Engineer: The starting design is a 63-residue minibinder against an SMI1/KNR4 family protein from Gimesia chilikensis. How does it sit?

Target sequence: MTDNFDYEGYRRTHRAQLQEKFRSPDFAAFAAYYGAKVPNGLKSLYECKDLLAQVTPVEITDARGILEIRGFFPLTQEWIQANSCYHGKYFCFGSGLEVESFLISISRPERIFVDHNSDGTDIEEIPQMSFEKILNQTMKLCQQL

Starting design: MSNEPMTDEQLNAIQNAVLGIEMPVITEEGIRELERVKEEFQGSTDPAAYLQAIKAAIKKHRR

Structure prediction before any mutation:
Amino acid sequence: MTDNFDYEGYRRTHRAQLQEKFRSPDFAAFAAYYGAKVPNGLKSLYECKDLLAQVTPVEITDARGILEIRGFFPLTQEWIQANSCYHGKYFCFGSGLEVESFLISISRPERIFVDHNSDGTDIEEIPQMSFEKILNQTMKLCQQL
Amino acid sequence: MSNEPMTDEQLNAIQNAVLGIEMPVITEEGIRELERVKEEFQGSTDPAAYLQAIKAAIKKHRR
């Protein structure tokens, strides 16, 4: 039996629930945990809540190939605490197609990283990637919908 | 951070954050495995370990 789940229909019918999940990003909890203000790129991402609720996956293309962000995590106290495996150095904002996590570095927040196994053991910077590129690609996908 | 046991609300919030992304690709067996993981982590004080267990279950059970 083939799985015929209507993923786009799911997102349409759950749009209000998804928007609610991103409605109130907890920038204060972020600052309290990391000892640093939310980086401007990350703040801009979470202030685009209608965009976050509509778009998955977001394709990221660089010279090495194609990476896809399947979705974004809400900025909540509970999610921030789940990032404790990175010992204050990273915050996971997105999930990939496999099990990879997409991270920002707190000390160099314009740089984007991938944790290939989501356990902190294989973290690699994605060269020439930025939140501006991610936001631009996300907006293109929303315009196509 | 607190050493208090995670509440049902916290366990659900972490799992739902992941499922809000992974629902389209996770198998029904994966969803059942996630329920077993949540039961295993009742009373746990370690949200990072719980998240790692969720991600492992999804890796094992995705299309």

Analyst: It has three helices, but no pose on the target is predicted with confidence. Every structure and outcome here is computed, and nothing is measured experimentally.

Engineer: The first trial makes I14T in helix 1 and R62F near the binder's end. What happens?

Analyst: The pair is predicted to be deleterious. It removes a hydrophobic side chain and a positive charge, but neither version has a reliable pose, so contacts cannot explain the result.

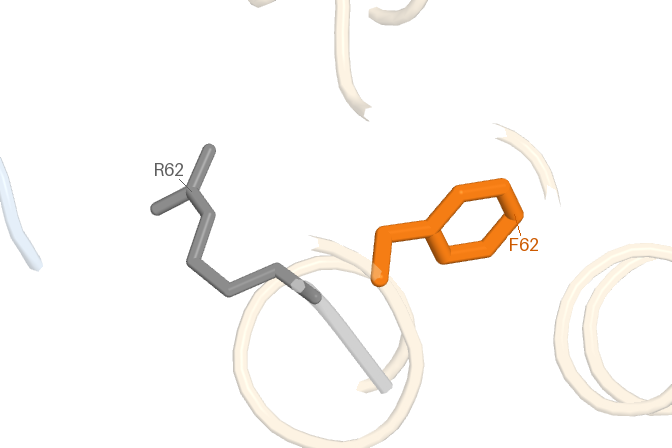
R62F, with the old binder laid onto the new pose and no target residue near enough to draw; close-ups show old side chains gray, new ones orange and target residues blue. Throughout, dashed lines are the polar contacts of just the one model drawn; the text follows the consensus of the predictions, so the two can differ.

Engineer: What about A48E in helix 3, with R62K?

Analyst: These too are predicted to be deleterious. Lysine preserves the charge at binder position 62 and glutamate adds an acid, but the placement remains too uncertain to say why it fares worse.

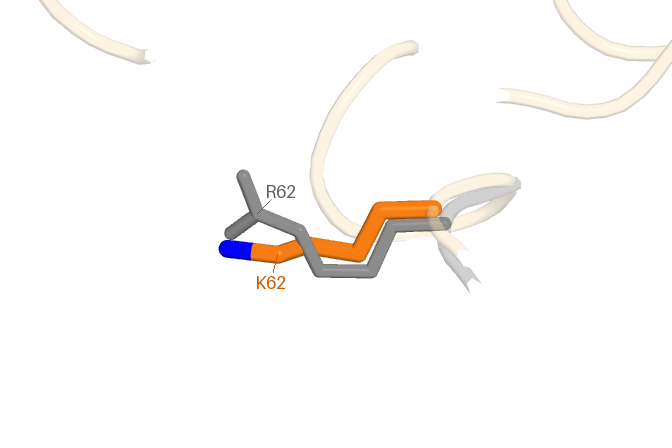
R62K, with the old binder laid onto the new pose and no target residue within drawing range.

Engineer: And A17M with V18M, in helix 1?

Analyst: The predicted effect is neutral. Longer, flexible hydrophobic side chains do not settle the binder, and the starting design stays.

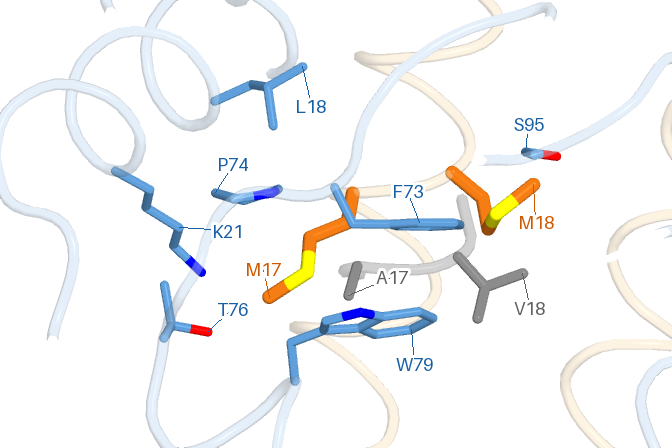
A17M and V18M, with target Leu18, Phe73, Pro74 and Trp79.

Engineer: Next come N16D in helix 1 and P24D in the following loop.

Analyst: They are predicted to be strongly beneficial, giving a new best design so far. A confident pose appears. Binder Asp16 rests against target His14, with a backbone hydrogen bond, and binder Asp24 forms a salt bridge with target Arg15. Acids plausibly suit this arginine-bearing target helix, though removing proline could also free the loop. Neither change can be credited alone.

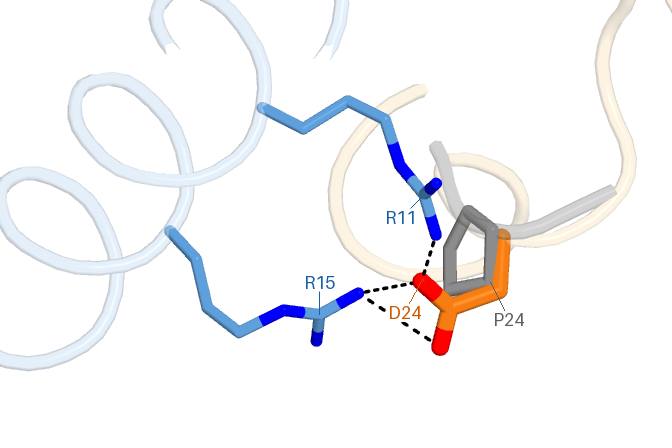
P24D, with the old binder laid onto the new pose, beside target Arg11 and Arg15.

Engineer: On that design, what do A13D, V18M, Q52E and R62E do?

Analyst: The set is predicted to be strongly deleterious, and the pose becomes uncertain again. Binder Ala13 lay against target Glu78, and binder Gln52 hydrogen-bonded to target Asp119, so acids there may be repelled. Also gone are binder Val18's packing on target Phe73 and binder Arg62's bond to the target Leu97 backbone. Any of the changes could contribute.

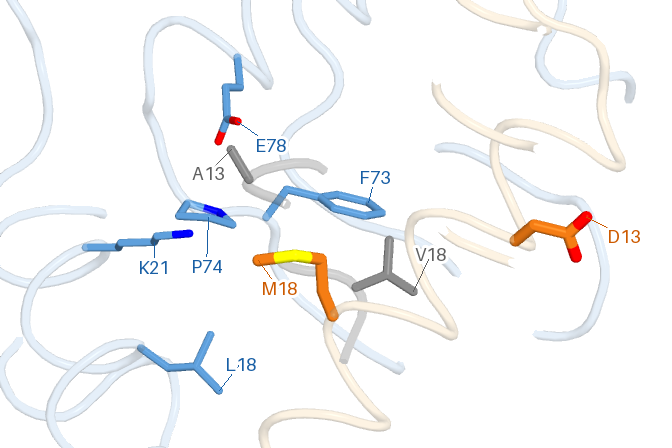
V18M and A13D, with target Phe73, Pro74 and Glu78.

Engineer: How about M23L and D24N in the loop?

Analyst: Together they are predicted to be neutral, so Met23 and Asp24 stay in the binder. Leucine keeps contact with target Arg11 and His14, trading Tyr10 for Arg15. Asparagine replaces the salt bridge to target Arg15 with a hydrogen bond and adds a backbone bond to Arg11. The charge at position 24 therefore seems dispensable in this pairing.

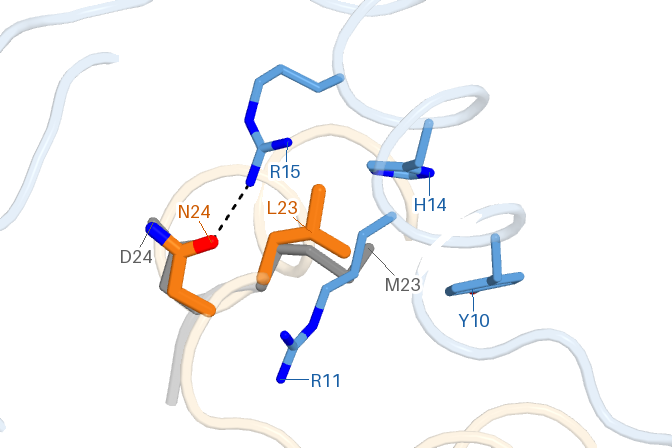
M23L and D24N, with target Tyr10, Arg11, His14 and Arg15.

Engineer: Now I31V in helix 2 and L51K in helix 3?

Analyst: That combination is predicted to be deleterious. Valine still touches target Tyr7 and Tyr10. Lysine keeps leucine's contact with target Trp79 and adds hydrogen bonds to Asn83 and the Ser118 backbone. Those may not repay the cost of a charge in a hydrophobic spot, and binder Ile21 also loses target Phe73.

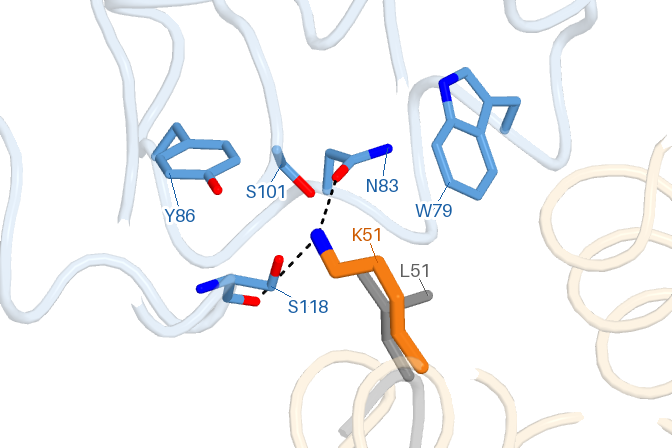
L51K, with target Trp79, Asn83 and Ser118.

Engineer: What follows from D24F, R32L, L51M and Q52T?

Analyst: A strongly deleterious effect is predicted. Binder Phe24 leans on target Arg15 without the salt bridge, Leu32 loses target Thr2, and Met51 leaves target Trp79, only grazing Ser118. Binder Thr52, shorter than glutamine, drops the hydrogen bonds to target Asn117 and Asp119. The loss probably reflects several weakened contacts at once.

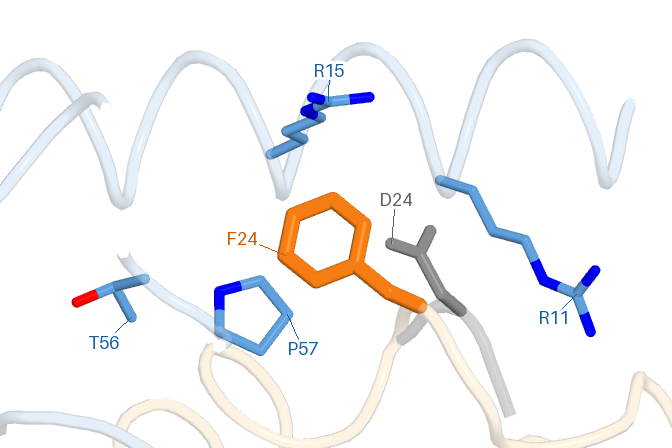
D24F, with target Arg11 and Arg15.

Engineer: And E9H in helix 1, with E28P in helix 2?

Analyst: They are predicted to be deleterious. Locally they look attractive: histidine turns a like-charge encounter with target Glu78 into a hydrogen bond, and proline removes another with target Asp3 while still touching Tyr7. But binder Val18 loses target Phe73, and binder Arg32 loses target Thr2. Proline may shift its helix, though that is an inference.

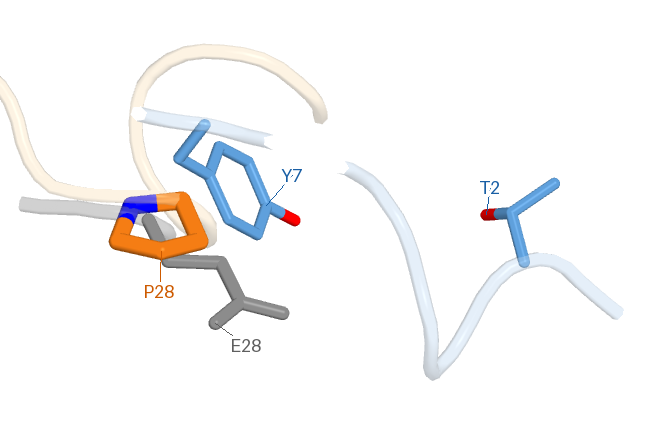
E28P, with target Thr2 and Tyr7.

Engineer: The next trial combines D16L, A17W, M23F and K59N.

Analyst: It is predicted to be strongly deleterious. Binder Trp17 spreads beyond alanine's patch of target Phe73, Pro74 and Trp79. However, binder Leu16 loses the backbone bond to target His14, binder Phe23 loses His14 and the backbone bond to Arg11, and binder Asn59 gives up the salt bridge to target Glu98. The added bulk apparently fails to compensate.

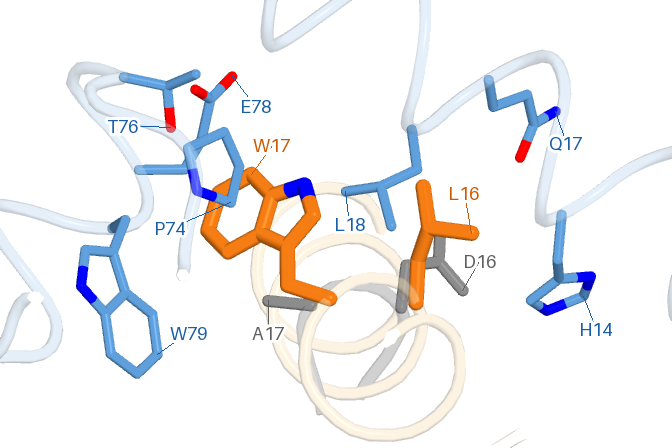
A17W and D16L, with target His14, Leu18, Pro74 and Trp79.

Engineer: What about I21G in helix 1, with Q52H?

Analyst: The prediction is deleterious. Binder Ile21 covered target Arg70, Gly71 and Phe73, whereas glycine only brushes Arg70 and Gly71. Histidine touches target Val99 and Asn117 without glutamine's hydrogen bonds, and binder Lys55 loses its bonds to target Ser95 and Val99. Both lost packing and lost polar contacts could matter.

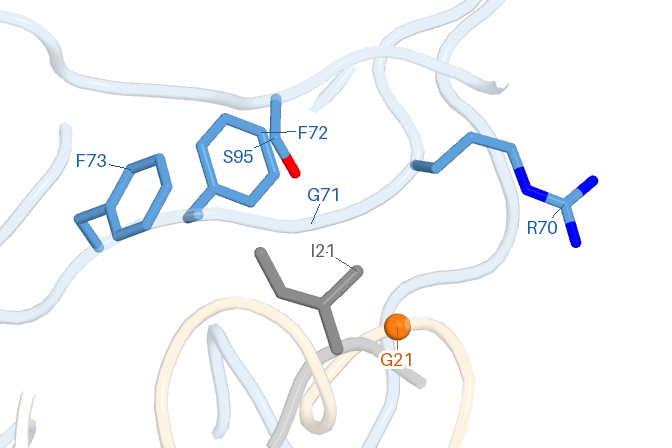
I21G, with target Arg70, Gly71 and Phe73.

Engineer: How do I14W, E28M, R32T and P47W fare?

Analyst: Their effect is predicted to be strongly deleterious. Both tryptophans keep target Ala82, with binder Trp14 adding Trp79 and binder Trp47 adding Cys85. Binder Met28 moves from target Tyr7 to Phe5, and binder Thr32 loses target Thr2. Binder Ala17 and Ala48 also lose packing, so the large rings may be displacing nearby residues.

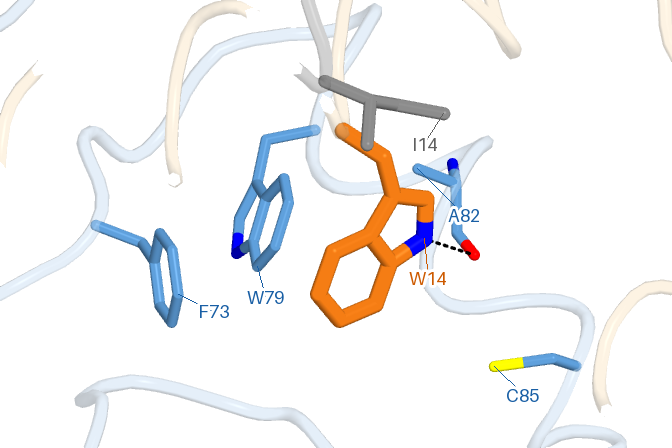
I14W, with target Phe73, Trp79, Ala82 and Cys85.

Engineer: And V18I with P47T?

Analyst: This pair is predicted to be deleterious. Binder position 18 still meets target Phe73, and position 47 still meets target Ala82, so the local contacts offer no explanation. Farther away, hydrogen bonds to target Arg11 and Thr2 disappear.

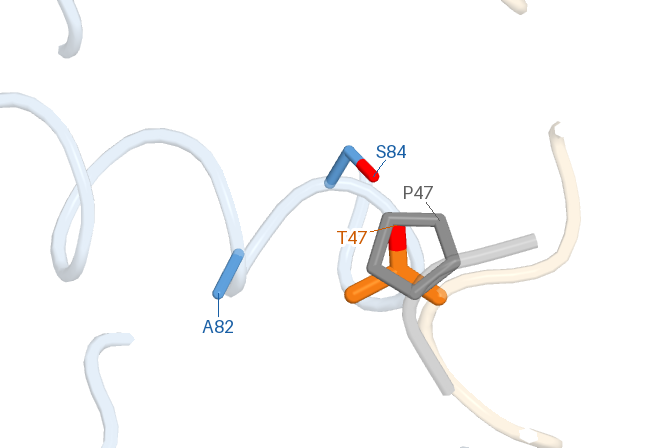
P47T, with target Ala82 and Ser84.

Engineer: What about G20A and E22H, late in helix 1?

Analyst: They are predicted to be strongly beneficial and become the best design so far. Binder Ala20, like the glycine, hardly touches the target, but alanine may steady the helix. Binder His22 exchanges glutamate's salt bridge with target Arg70 for a hydrogen bond to Ser95 and packing on Val99. Binder Asp24 now pairs with target Arg70, and binder Val18 gains target Trp79. The binder seems to reseat, with the credit shared between the changes.

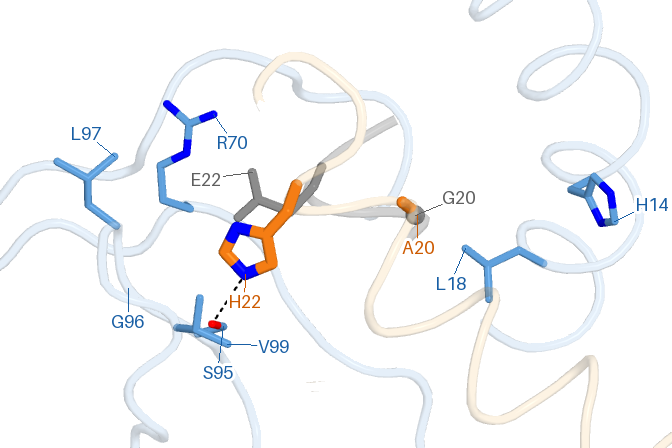
E22H and G20A, with target Leu18, Arg70, Ser95 and Val99.

Engineer: From there, what do L19I and D24E do?

Analyst: Both together are predicted to be strongly deleterious. Binder Ile19 keeps target Tyr10 and adds His14, while the longer acid at position 24 switches from target Arg70 to Arg11. Packing on target Trp79, Tyr10 and Ala82 is lost at binder positions 17, 23 and 47. Even chemically conservative changes can apparently disturb the fit through length or branching.

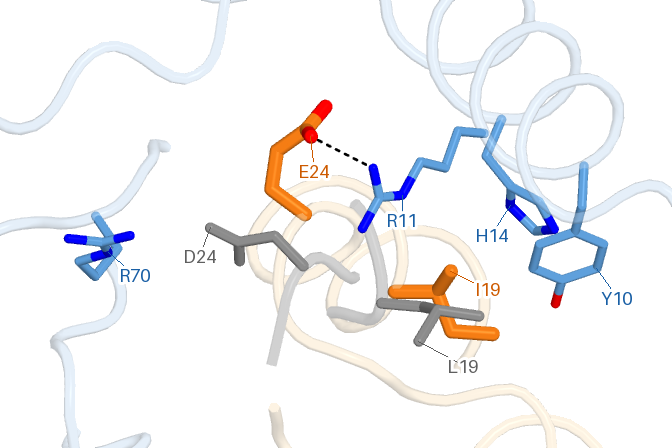
D24E and L19I, with target Tyr10, Arg11, His14 and Arg70.

Engineer: And Q10T, D16N, A17P and M23V?

Analyst: These are predicted to be beneficial and are carried forward. Binder Thr10 sits against target Glu78, which glutamine only skimmed. Binder Asn16, the original residue, keeps the hydrogen bond to target His14 and adds Gln17. Binder Pro17 keeps target Pro74 and trades Trp79 for Leu18 and Phe73, while binder Val23 adds target Arg11 to Tyr10. Compact side chains may fit more closely here, although no change is isolated.

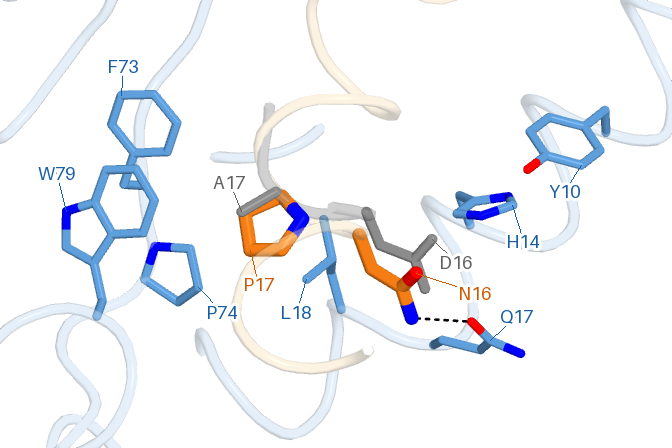
A17P and D16N, with target His14, Gln17, Leu18, Phe73 and Pro74.

Engineer: Which design is best overall?

Analyst: That one, with a confident interface and a large predicted gain over the start. It carries Q10T, A17P, G20A, E22H, M23V and P24D.

Final design: MSNEPMTDETLNAIQNPVLAIHVDVITEEGIRELERVKEEFQGSTDPAAYLQAIKAAIKKHRR

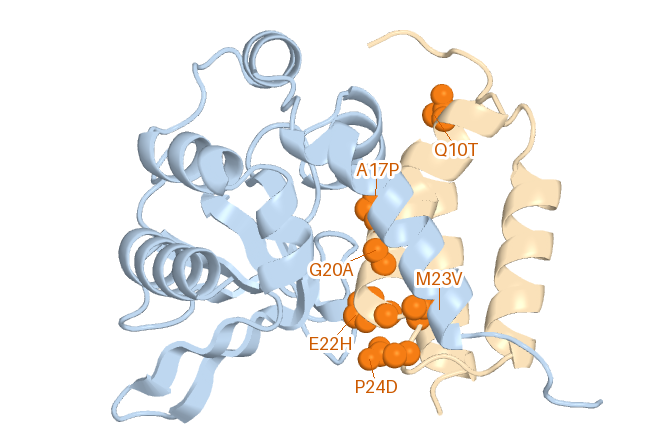
The final complex, with the target pale blue, the binder pale orange and side chains that differ from the start as orange spheres.

Engineer: So what does this target want from a binder?

Analyst: The predictions favor compact, mostly hydrophobic side chains along binder helix 1. Thr10, Ala13 and Ile14 meet target Glu78, while Pro17, Val18 and Ile21 cover the patch around target Phe73, Pro74 and Trp79. Binder Leu19, Val23 and Ile31 gather on target Tyr10, and binder Pro47 and Leu51 sit on target Ala82, with the leucine also reaching Trp79.

Polar groups are favored around that packing: binder Asn16 for target His14 and Gln17, His22 for target Ser95, Gln52 for the target Ser118 backbone, Lys55 for target Ser101, and Arg62 for target Glu98. Binder position 24 does best with a short polar residue, though it has no steady target contact in the final design.

The predictions discourage acids facing target Glu78 or Asp119, tryptophan at binder positions 14, 17 or 47, glycine at 21, and replacing binder Leu51 or Gln52. These cautions all come from combined changes, so each is tentative. Extra local contacts often accompany a worse prediction when packing elsewhere slips.